Biochemist: The target is a GntR family transcriptional regulator from Bacillota: MLFIDYHSRVPIYEQIKEQVIMLINTGVFKPGDRLPSIRNLSNELNINVNTIKRAFSELEHDGITFSAQGRGVFVSENPIGNKKVKSSALEGAKSILSSCKAKGVSKDEVVSLIDDIYSEDNSND

The starting nanobody is: QLQLVESGGGLVQAGGSMRLSCAASRNVEIAAWGWHRQAPGKQRELVAKIVMGMTDYADSVKGRFTISRDNTKNTVYLQMNSLKVEDTAVYYCAAISVETGRTYWGQGTQVTVSS

Predicted complex (target, then binder):
Amino acid sequence: MLFIDYHSRVPIYEQIKEQVIMLINTGVFKPGDRLPSIRNLSNELNINVNTIKRAFSELEHDGITFSAQGRGVFVSENPIGNKKVKSSALEGAKSILSSCKAKGVSKDEVVSLIDDIYSEDNSND
Amino acid sequence: QLQLVESGGGLVQAGGSMRLSCAASRNVEIAAWGWHRQAPGKQRELVAKIVMGMTDYADSVKGRFTISRDNTKNTVYLQMNSLKVEDTAVYYCAAISVETGRTYWGQGTQVTVSS
């Protein structure tokens, strides 16, 4: 289930995008899989349909998903390998790391965290 | 660290029913839940998953098994009806944490279906 943090500075539509991307990266959503309808997701999360629509529109613009008229929204064949997706992900990481640096986190601490993250294998579930 | 604890396994006669439960050890947000099984001499296979309000099932259990969750308890269930000897396996719970994006596994619970 998607979790929305109403206390976060991250806009709700962005949180939805990030969680869809995470589910794709973990293998829960595979290329060609169908996403829930905007209406069903709006009801499940109790979130305005236009917020969900914005999130889905941006996922499509970024090449993560595609629409098939009359059939819904689907995961693209190579959603994570897209150059645009990679650039967007790196820009987000830069913002977070800049915040970490401002709060006194050292480069060595960041590198250690990076090593931990990339040494883990996210299995398909 | 997040731990998953399965319960509800055991011995049941063919045609019978059994309900498995899996609870997360901490109050964390779970993005996706899954049940997998591994029969003797076979590879672990996905049985059921629930993600973004959508459920999906392996063809071999469709119509007989139902996955559900209780968000207030961070718990997922697998209701297994019309059990067959072929359903005999160790059943594993899996969850993806929203916070970490990592997949966590339970230790498994044995389900044995006797004829």

Structural biologist: All structures and binding effects here are model predictions, and experiments could show something different.

Biochemist: Numbering each chain sequentially, what does the binder mutation V51F do?

Structural biologist: Val51, in CDR2, rests against the target's Leu23, Val28 and Phe29. With phenylalanine there, the design ranks worse, so the starting sequence stays. The variant cannot be placed reliably on the target, perhaps because the ring is too large for this hydrophobic patch.

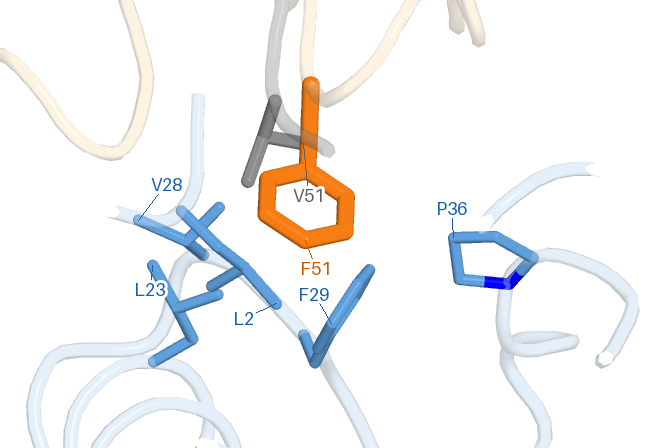
V51F near target Leu23, Val28 and Phe29, with the old side chain gray, the new one orange and target residues blue. Each close-up shows one of several predicted models, with close polar atoms joined by dashes; the discussion ignores those that don't recur across predictions.

Biochemist: What about M52I, next door?

Structural biologist: Met52 reaches into a hydrophobic pocket formed by target Leu2, Val20, Leu23, Phe29, Pro36 and Leu41. Computed binding goes down, and methionine stays. No dependable binding mode emerges. Isoleucine branches close to the backbone and may be unable to follow the path of the longer, flexible methionine.

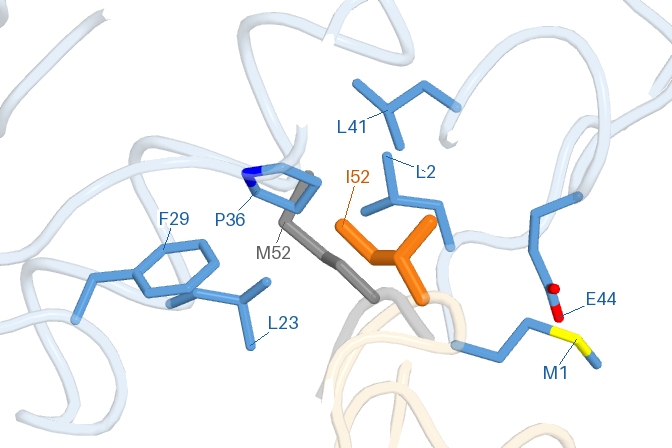
M52I among target Leu2, Leu23, Phe29, Pro36 and Leu41.

Biochemist: And I96T, in CDR3?

Structural biologist: Ile96 touches target Met22, Thr26 and Val28, where a helix gives way to a loop. The variant is predicted to bind better and becomes the best design so far. Thr96 keeps only the Thr26 contact, and the binder's framework Arg69 loses its salt bridge to target Glu44. Those losses don't explain the gain, though a smaller, more polar residue may suit this spot.

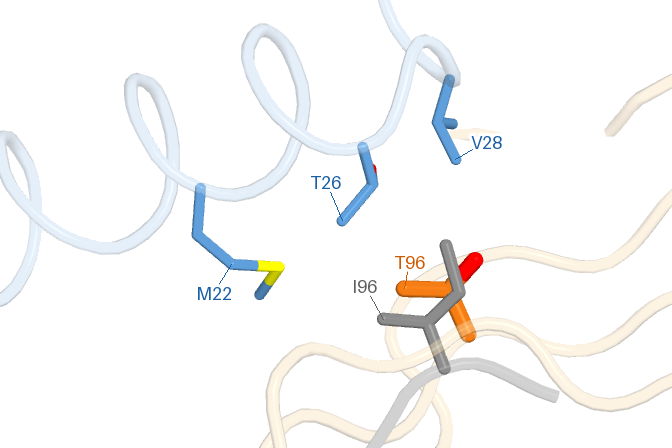
I96T beside target Met22, Thr26 and Val28.

Biochemist: With Thr96 in place, how does M54F fare?

Structural biologist: Met54, in CDR2, lies against target Pro36. The mutation is disfavored by the calculation and dropped. Phe54 still meets Pro36 and also reaches target Asn40, but a rigid aromatic ring may be a poor partner for that polar amide.

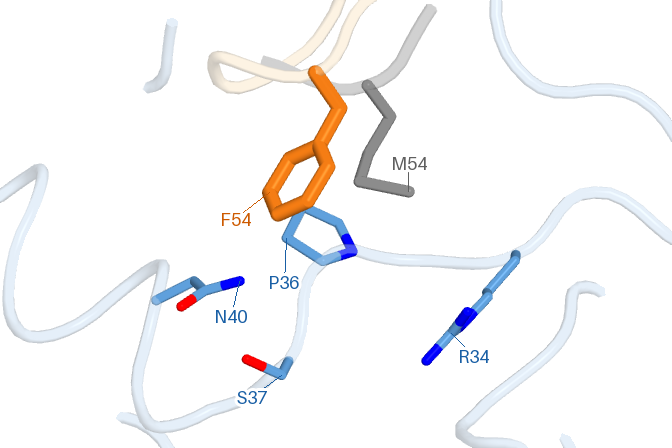
M54F near target Arg34, Pro36, Ser37 and Asn40.

Biochemist: What happens with A31L?

Structural biologist: Ala31, in CDR1, forms a backbone-to-backbone hydrogen bond with target Met1. Computed binding goes up, and leucine is carried forward. In place of that bond, Leu31 nestles against target Leu2, Gln19, Met22 and Leu23. It probably helps by burying more nonpolar surface along the helix.

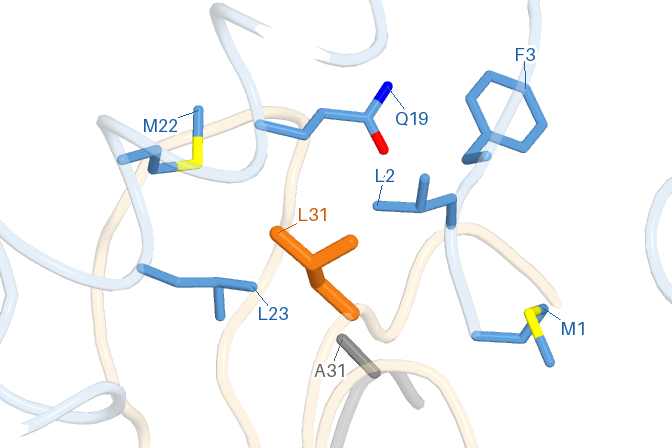
A31L with target Met1, Leu2, Gln19, Met22 and Leu23.

Biochemist: The next round combines L31A, M52L and V98A. What comes of that?

Structural biologist: Leu31 has the contacts just described, Met52 fills its pocket, and Val98 in CDR3 touches target Phe3 and Gln19. The combination ranks better, so all three are kept. Ala31 touches target Leu23, Ala98 meets target Leu2 and Phe3, and Leu52 gains target Met1 while giving up Val20 and Leu41. Binder Ile30 also gains a backbone hydrogen bond to Met1. Shorter side chains may let the loops settle against the target's N-terminus, but no single mutation can take the credit.

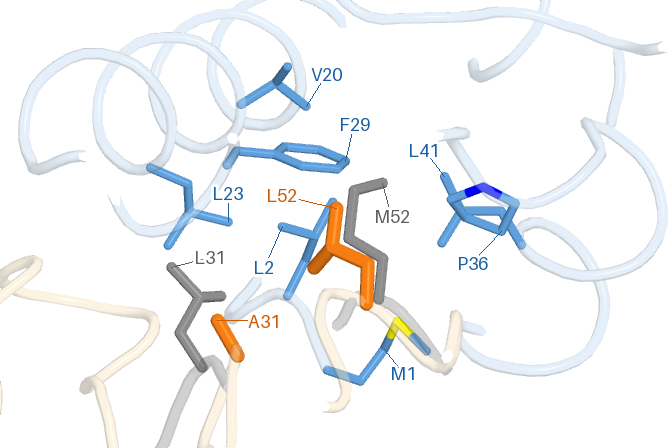
M52L and L31A near target Met1, Leu2, Leu23, Phe29 and Pro36.

Biochemist: How about K49R, D56W and T96A together?

Structural biologist: In CDR2, Lys49 hydrogen-bonds to the backbone of target Val28 and forms a salt bridge with target Asp33, which also lies near binder Asp56. Thr96 touches Val28. This set is computed to be strongly unfavorable and is discarded. With no trustworthy pose, the cause is unclear, though arginine, despite keeping the charge, may not reproduce lysine's geometry.

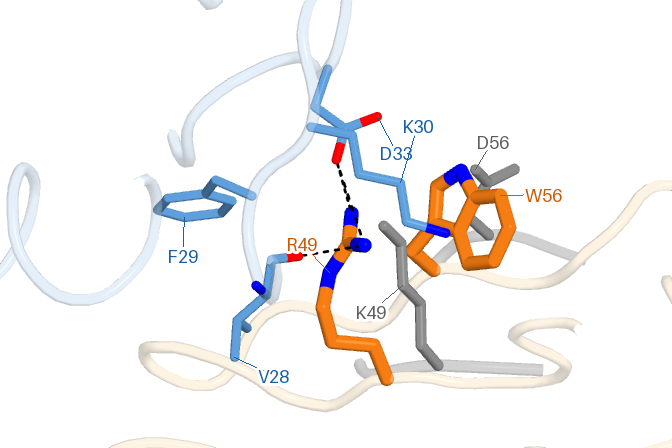
K49R and D56W near target Val28, Phe29, Lys30 and Asp33.

Biochemist: What does reversing a charge with E29K do?

Structural biologist: Glu29, in CDR1, leans on target Phe3. The variant is predicted to bind worse, so glutamate remains. Lys29 still touches Phe3, and binder Ala31 regains its backbone bond to target Met1, but binder Ala98 and Glu99 lose target Leu2 and Phe3, respectively. The cost may come indirectly, through a shift in CDR3.

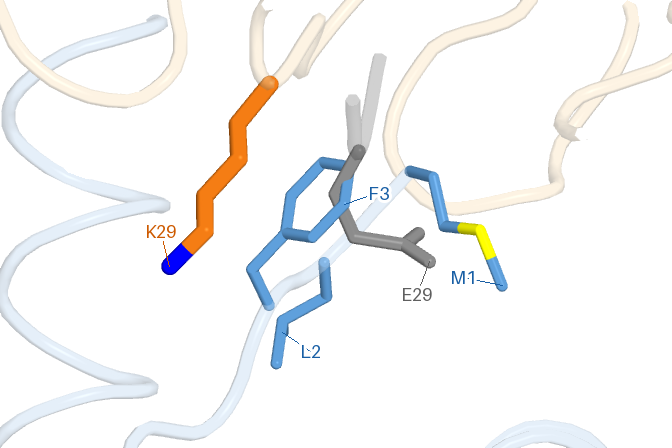
E29K beside target Met1, Leu2 and Phe3.

Biochemist: And G101R?

Structural biologist: Gly101, in CDR3, only grazes target Met22 and Thr26. Computed binding goes down sharply, and glycine stays. Arg101 lies against Met22, while contacts shift elsewhere: some form, but binder Ala31, Leu52 and Glu99 lose target Leu23, Met1 and Phe3, respectively. The loop may need glycine's small size or backbone freedom.

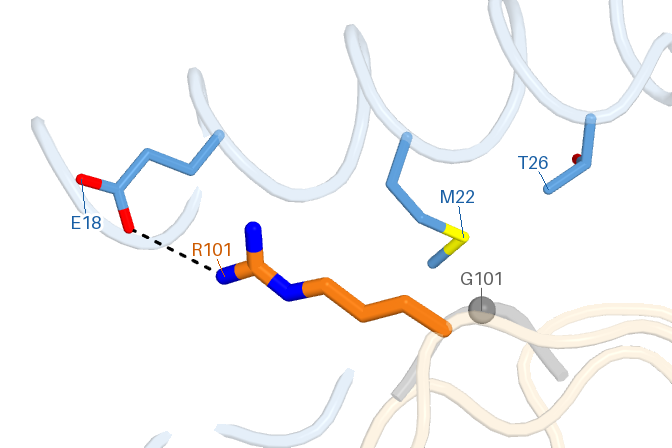
G101R near target Glu18, Met22 and Thr26.

Biochemist: Back in the pocket, what about L52I?

Structural biologist: Leu52 contacts target Met1, Leu2, Leu23, Phe29 and Pro36. The ranking is essentially unchanged, and leucine is retained. Ile52 holds on to Leu2, Phe29 and Pro36. Neither isomer reaches target Val20 or Leu41 here as methionine did, which may be why they are comparable.

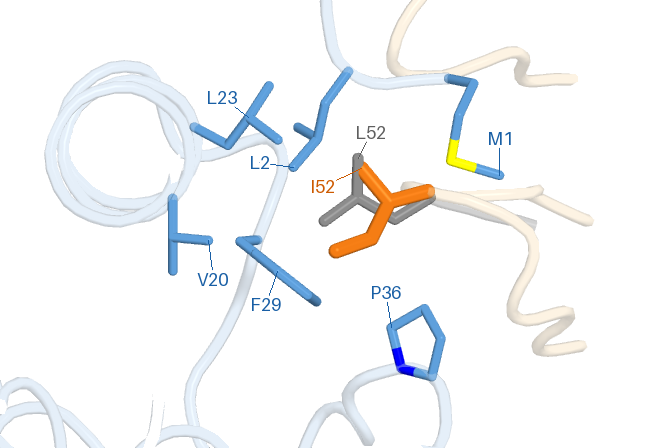
L52I among target Met1, Leu2, Leu23, Phe29 and Pro36.

Biochemist: How does V51I compare?

Structural biologist: Val51 now sits against target Val28 and Phe29. Isoleucine ranks far worse and is not kept. It touches the same residues, but binder Lys49 loses its hydrogen bond to the Val28 backbone. As with phenylalanine, the likely problem is space: even one extra carbon may push CDR2 away from this target loop.

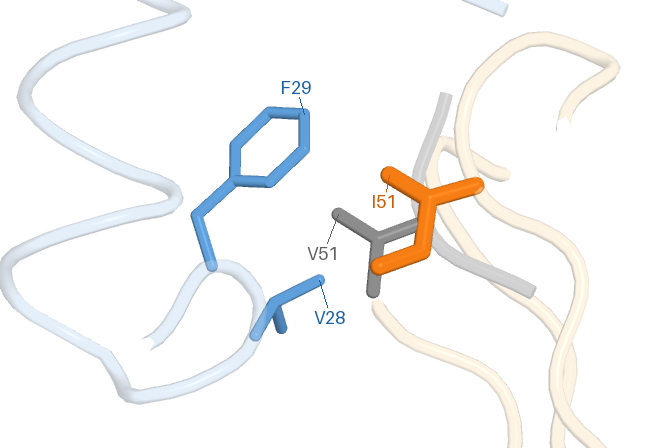
V51I against target Val28 and Phe29.

Biochemist: What is predicted for A31Y, K49D and G53W?

Structural biologist: Ala31 touches target Leu23, Lys49 bonds to target Val28 and Asp33, and Gly53 in CDR2 just brushes target Met1. The trio is heavily disfavored by the calculation and set aside. No reliable complex is predicted. Aspartate could repel Asp33, and either new aromatic side chain could crowd the interface, but these effects can't be separated.

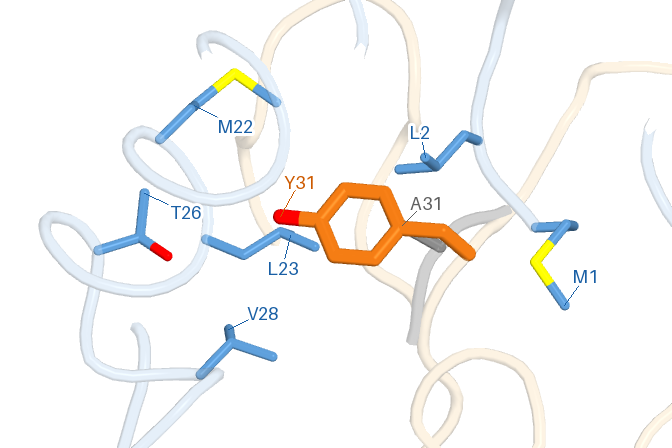
A31Y, overlaid on the earlier design's pose, near target Met1, Leu2, Met22 and Leu23.

Biochemist: And for L52M, E99L and T100Q?

Structural biologist: Leu52 occupies part of the pocket, while in CDR3 Glu99 touches target Phe3 and Thr100 skims target Met22. The set is computed to be favorable, giving a new best design so far. Met52 again reaches target Val20 and Leu41, Leu99 contacts target Phe3 and Gln19, and Gln100 has no lasting partner. Binder Ala98 shifts toward Gln19. A fuller pocket and a nonpolar neighbor for Phe3 are both plausible contributors.

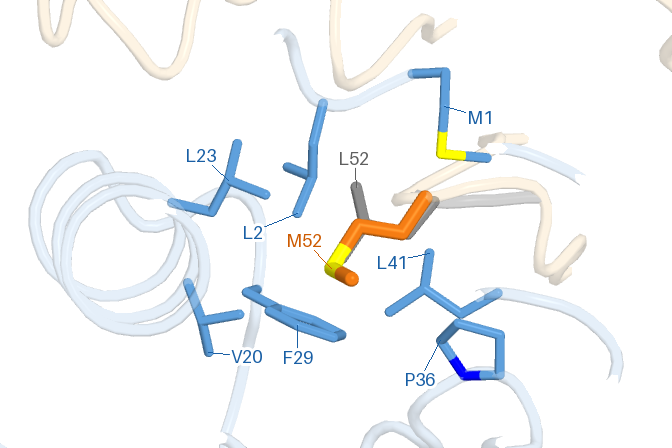
L52M among target Leu2, Val20, Leu23, Phe29, Pro36 and Leu41.

Biochemist: From there, what do V51F, M52F and D56S do?

Structural biologist: Val51 rests on target Val28 and Phe29, Met52 is in its pocket, and Asp56 sits near the like-charged target Asp33. The variant is predicted to bind much worse and is dropped. Phe51 leaves Val28, and Phe52 trades target Val20, Leu23 and Phe29 for Met1, Glu44 and Leu45. Ser56 makes no stable contact. The rings seem to displace CDR2, outweighing any relief of charge repulsion.

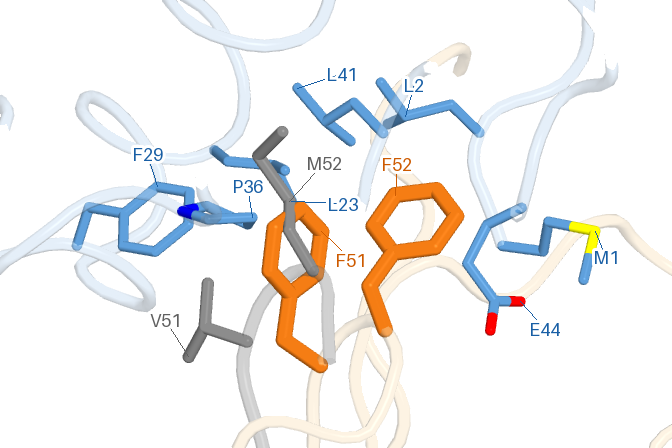
M52F and V51F with target Leu23, Phe29, Pro36, Leu41 and Glu44.

Biochemist: What if V51F comes with A32L and A98S?

Structural biologist: Ala32 in CDR1 shares target Val28 with binder Val51, and Ala98 touches target Gln19 and Leu23. Computed binding goes down steeply, so none is kept. Leu32 adds target Phe29 and Ser98 hydrogen-bonds to Gln19, but Phe51 again leaves Val28. Binder Met52, although unchanged, loses target Val20, Leu23 and Phe29, suggesting that bulky neighbors lever it partly out of its pocket.

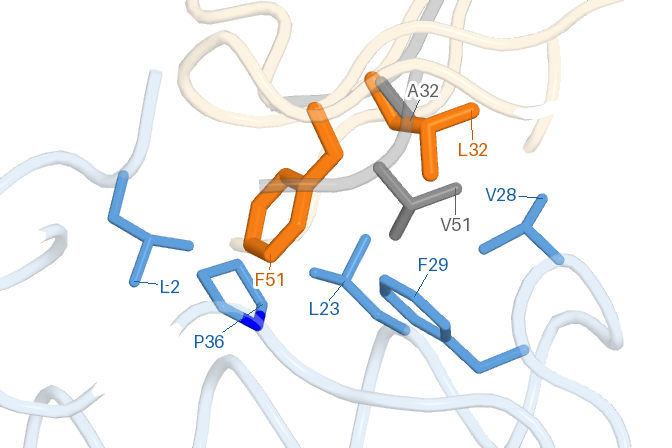
V51F and A32L near target Leu2, Leu23, Val28, Phe29 and Pro36.

Biochemist: Within CDR3, how do T96V, A98S and L99S fare?

Structural biologist: On the target, Thr96 touches Thr26 and Val28, Ala98 touches Gln19 and Leu23, and Leu99 touches Phe3 and Gln19. The variant ranks worse, so those three binder residues stay. Val96 adds target Met22 and Ser98 hydrogen-bonds to Gln19, but Ser99 has no consistent contact. Polar groups must shed water to pair up, so the new bonding may not repay the loss of leucine's packing.

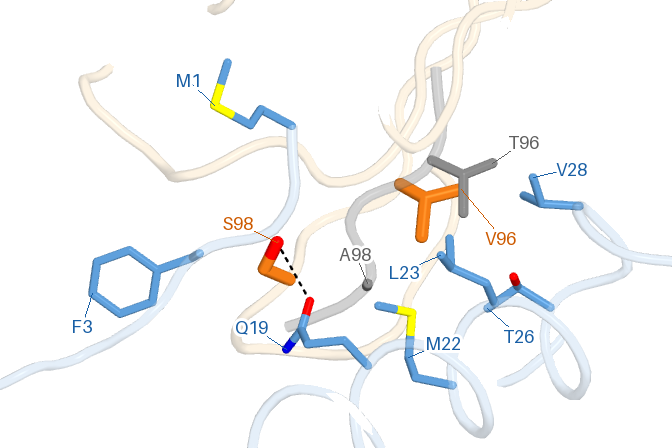
A98S and T96V near target Gln19, Met22, Leu23, Thr26 and Val28.

Biochemist: What does A31G change?

Structural biologist: Ala31 contacts target Leu23. Computed binding stays about level, and alanine is kept. Gly31 makes only glancing contact with target Met1 and Leu23, so the methyl group appears to contribute little.

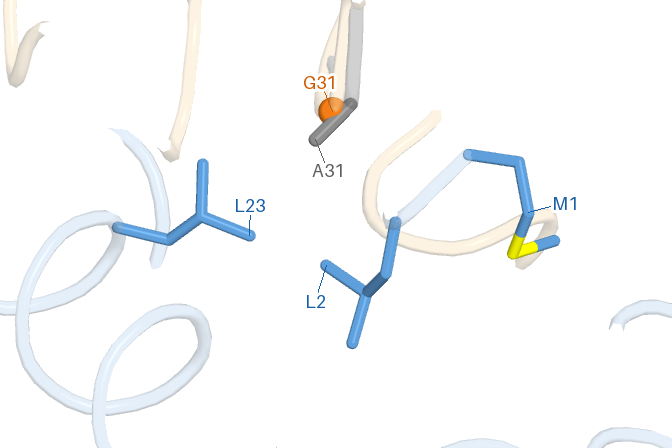
A31G beside target Met1, Leu2 and Leu23.

Biochemist: And E29Y, T96H and A98Q together?

Structural biologist: Glu29 lies on target Phe3, Thr96 on target Thr26 and Val28, and Ala98 on target Gln19 and Leu23. The combination ranks far worse and is rejected. Its placement is too uncertain to read contacts from. All three side chains grow, so crowding is a possible cause.

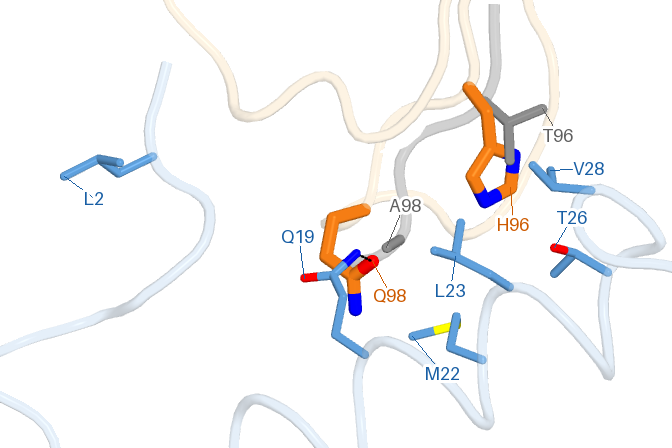
A98Q and T96H near target Gln19, Met22, Leu23, Thr26 and Val28.

Biochemist: Which design comes out best overall?

Structural biologist: The one from the round with L52M, E99L and T100Q. It ranks far better than the start, with a confidently predicted interface, and its net mutations are I96T, V98A, E99L and T100Q.

Its sequence is: QLQLVESGGGLVQAGGSMRLSCAASRNVEIAAWGWHRQAPGKQRELVAKIVMGMTDYADSVKGRFTISRDNTKNTVYLQMNSLKVEDTAVYYCAATSALQGRTYWGQGTQVTVSS

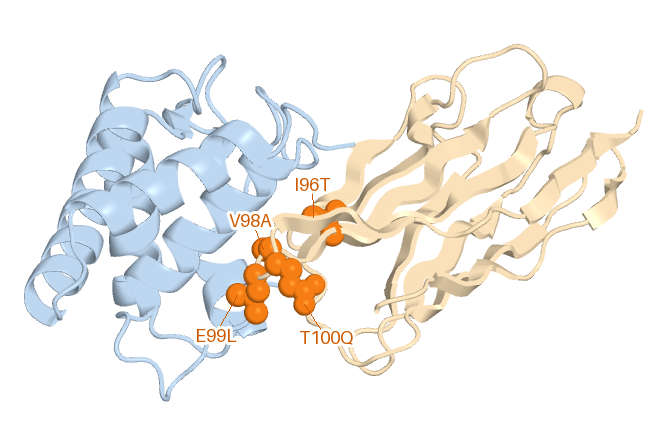
The final complex, with the target pale blue, the binder pale orange and side chains that differ from the start as orange spheres.

Biochemist: So what does this target want from a binder?

Structural biologist: The predictions favor a closely fitted hydrophobic center. In CDR2, that means a compact valine at 51 against target Val28 and Phe29, and a flexible aliphatic residue at 52, where methionine fills the pocket most fully and leucine also serves. Beside them, binder Lys49 pairs with target Asp33 and the Val28 backbone, and methionine is preferred to phenylalanine at 54.

In CDR1, they favor glutamate over lysine at 29, while the Ile30 backbone holds target Met1. Position 31 is more tolerant: leucine helped in an earlier setting, and alanine and glycine are later comparable. In CDR3, they favor threonine at 96 and glycine at 101. A small residue at 98 and leucine at 99 also look suitable, though that evidence comes from combined mutations.

The predictions argue against enlarging 51 or 101 and, less directly, against replacing Lys49 or crowding the center with aromatic rings. An added contact is a poor guide to computed binding when it disturbs the contacts around it.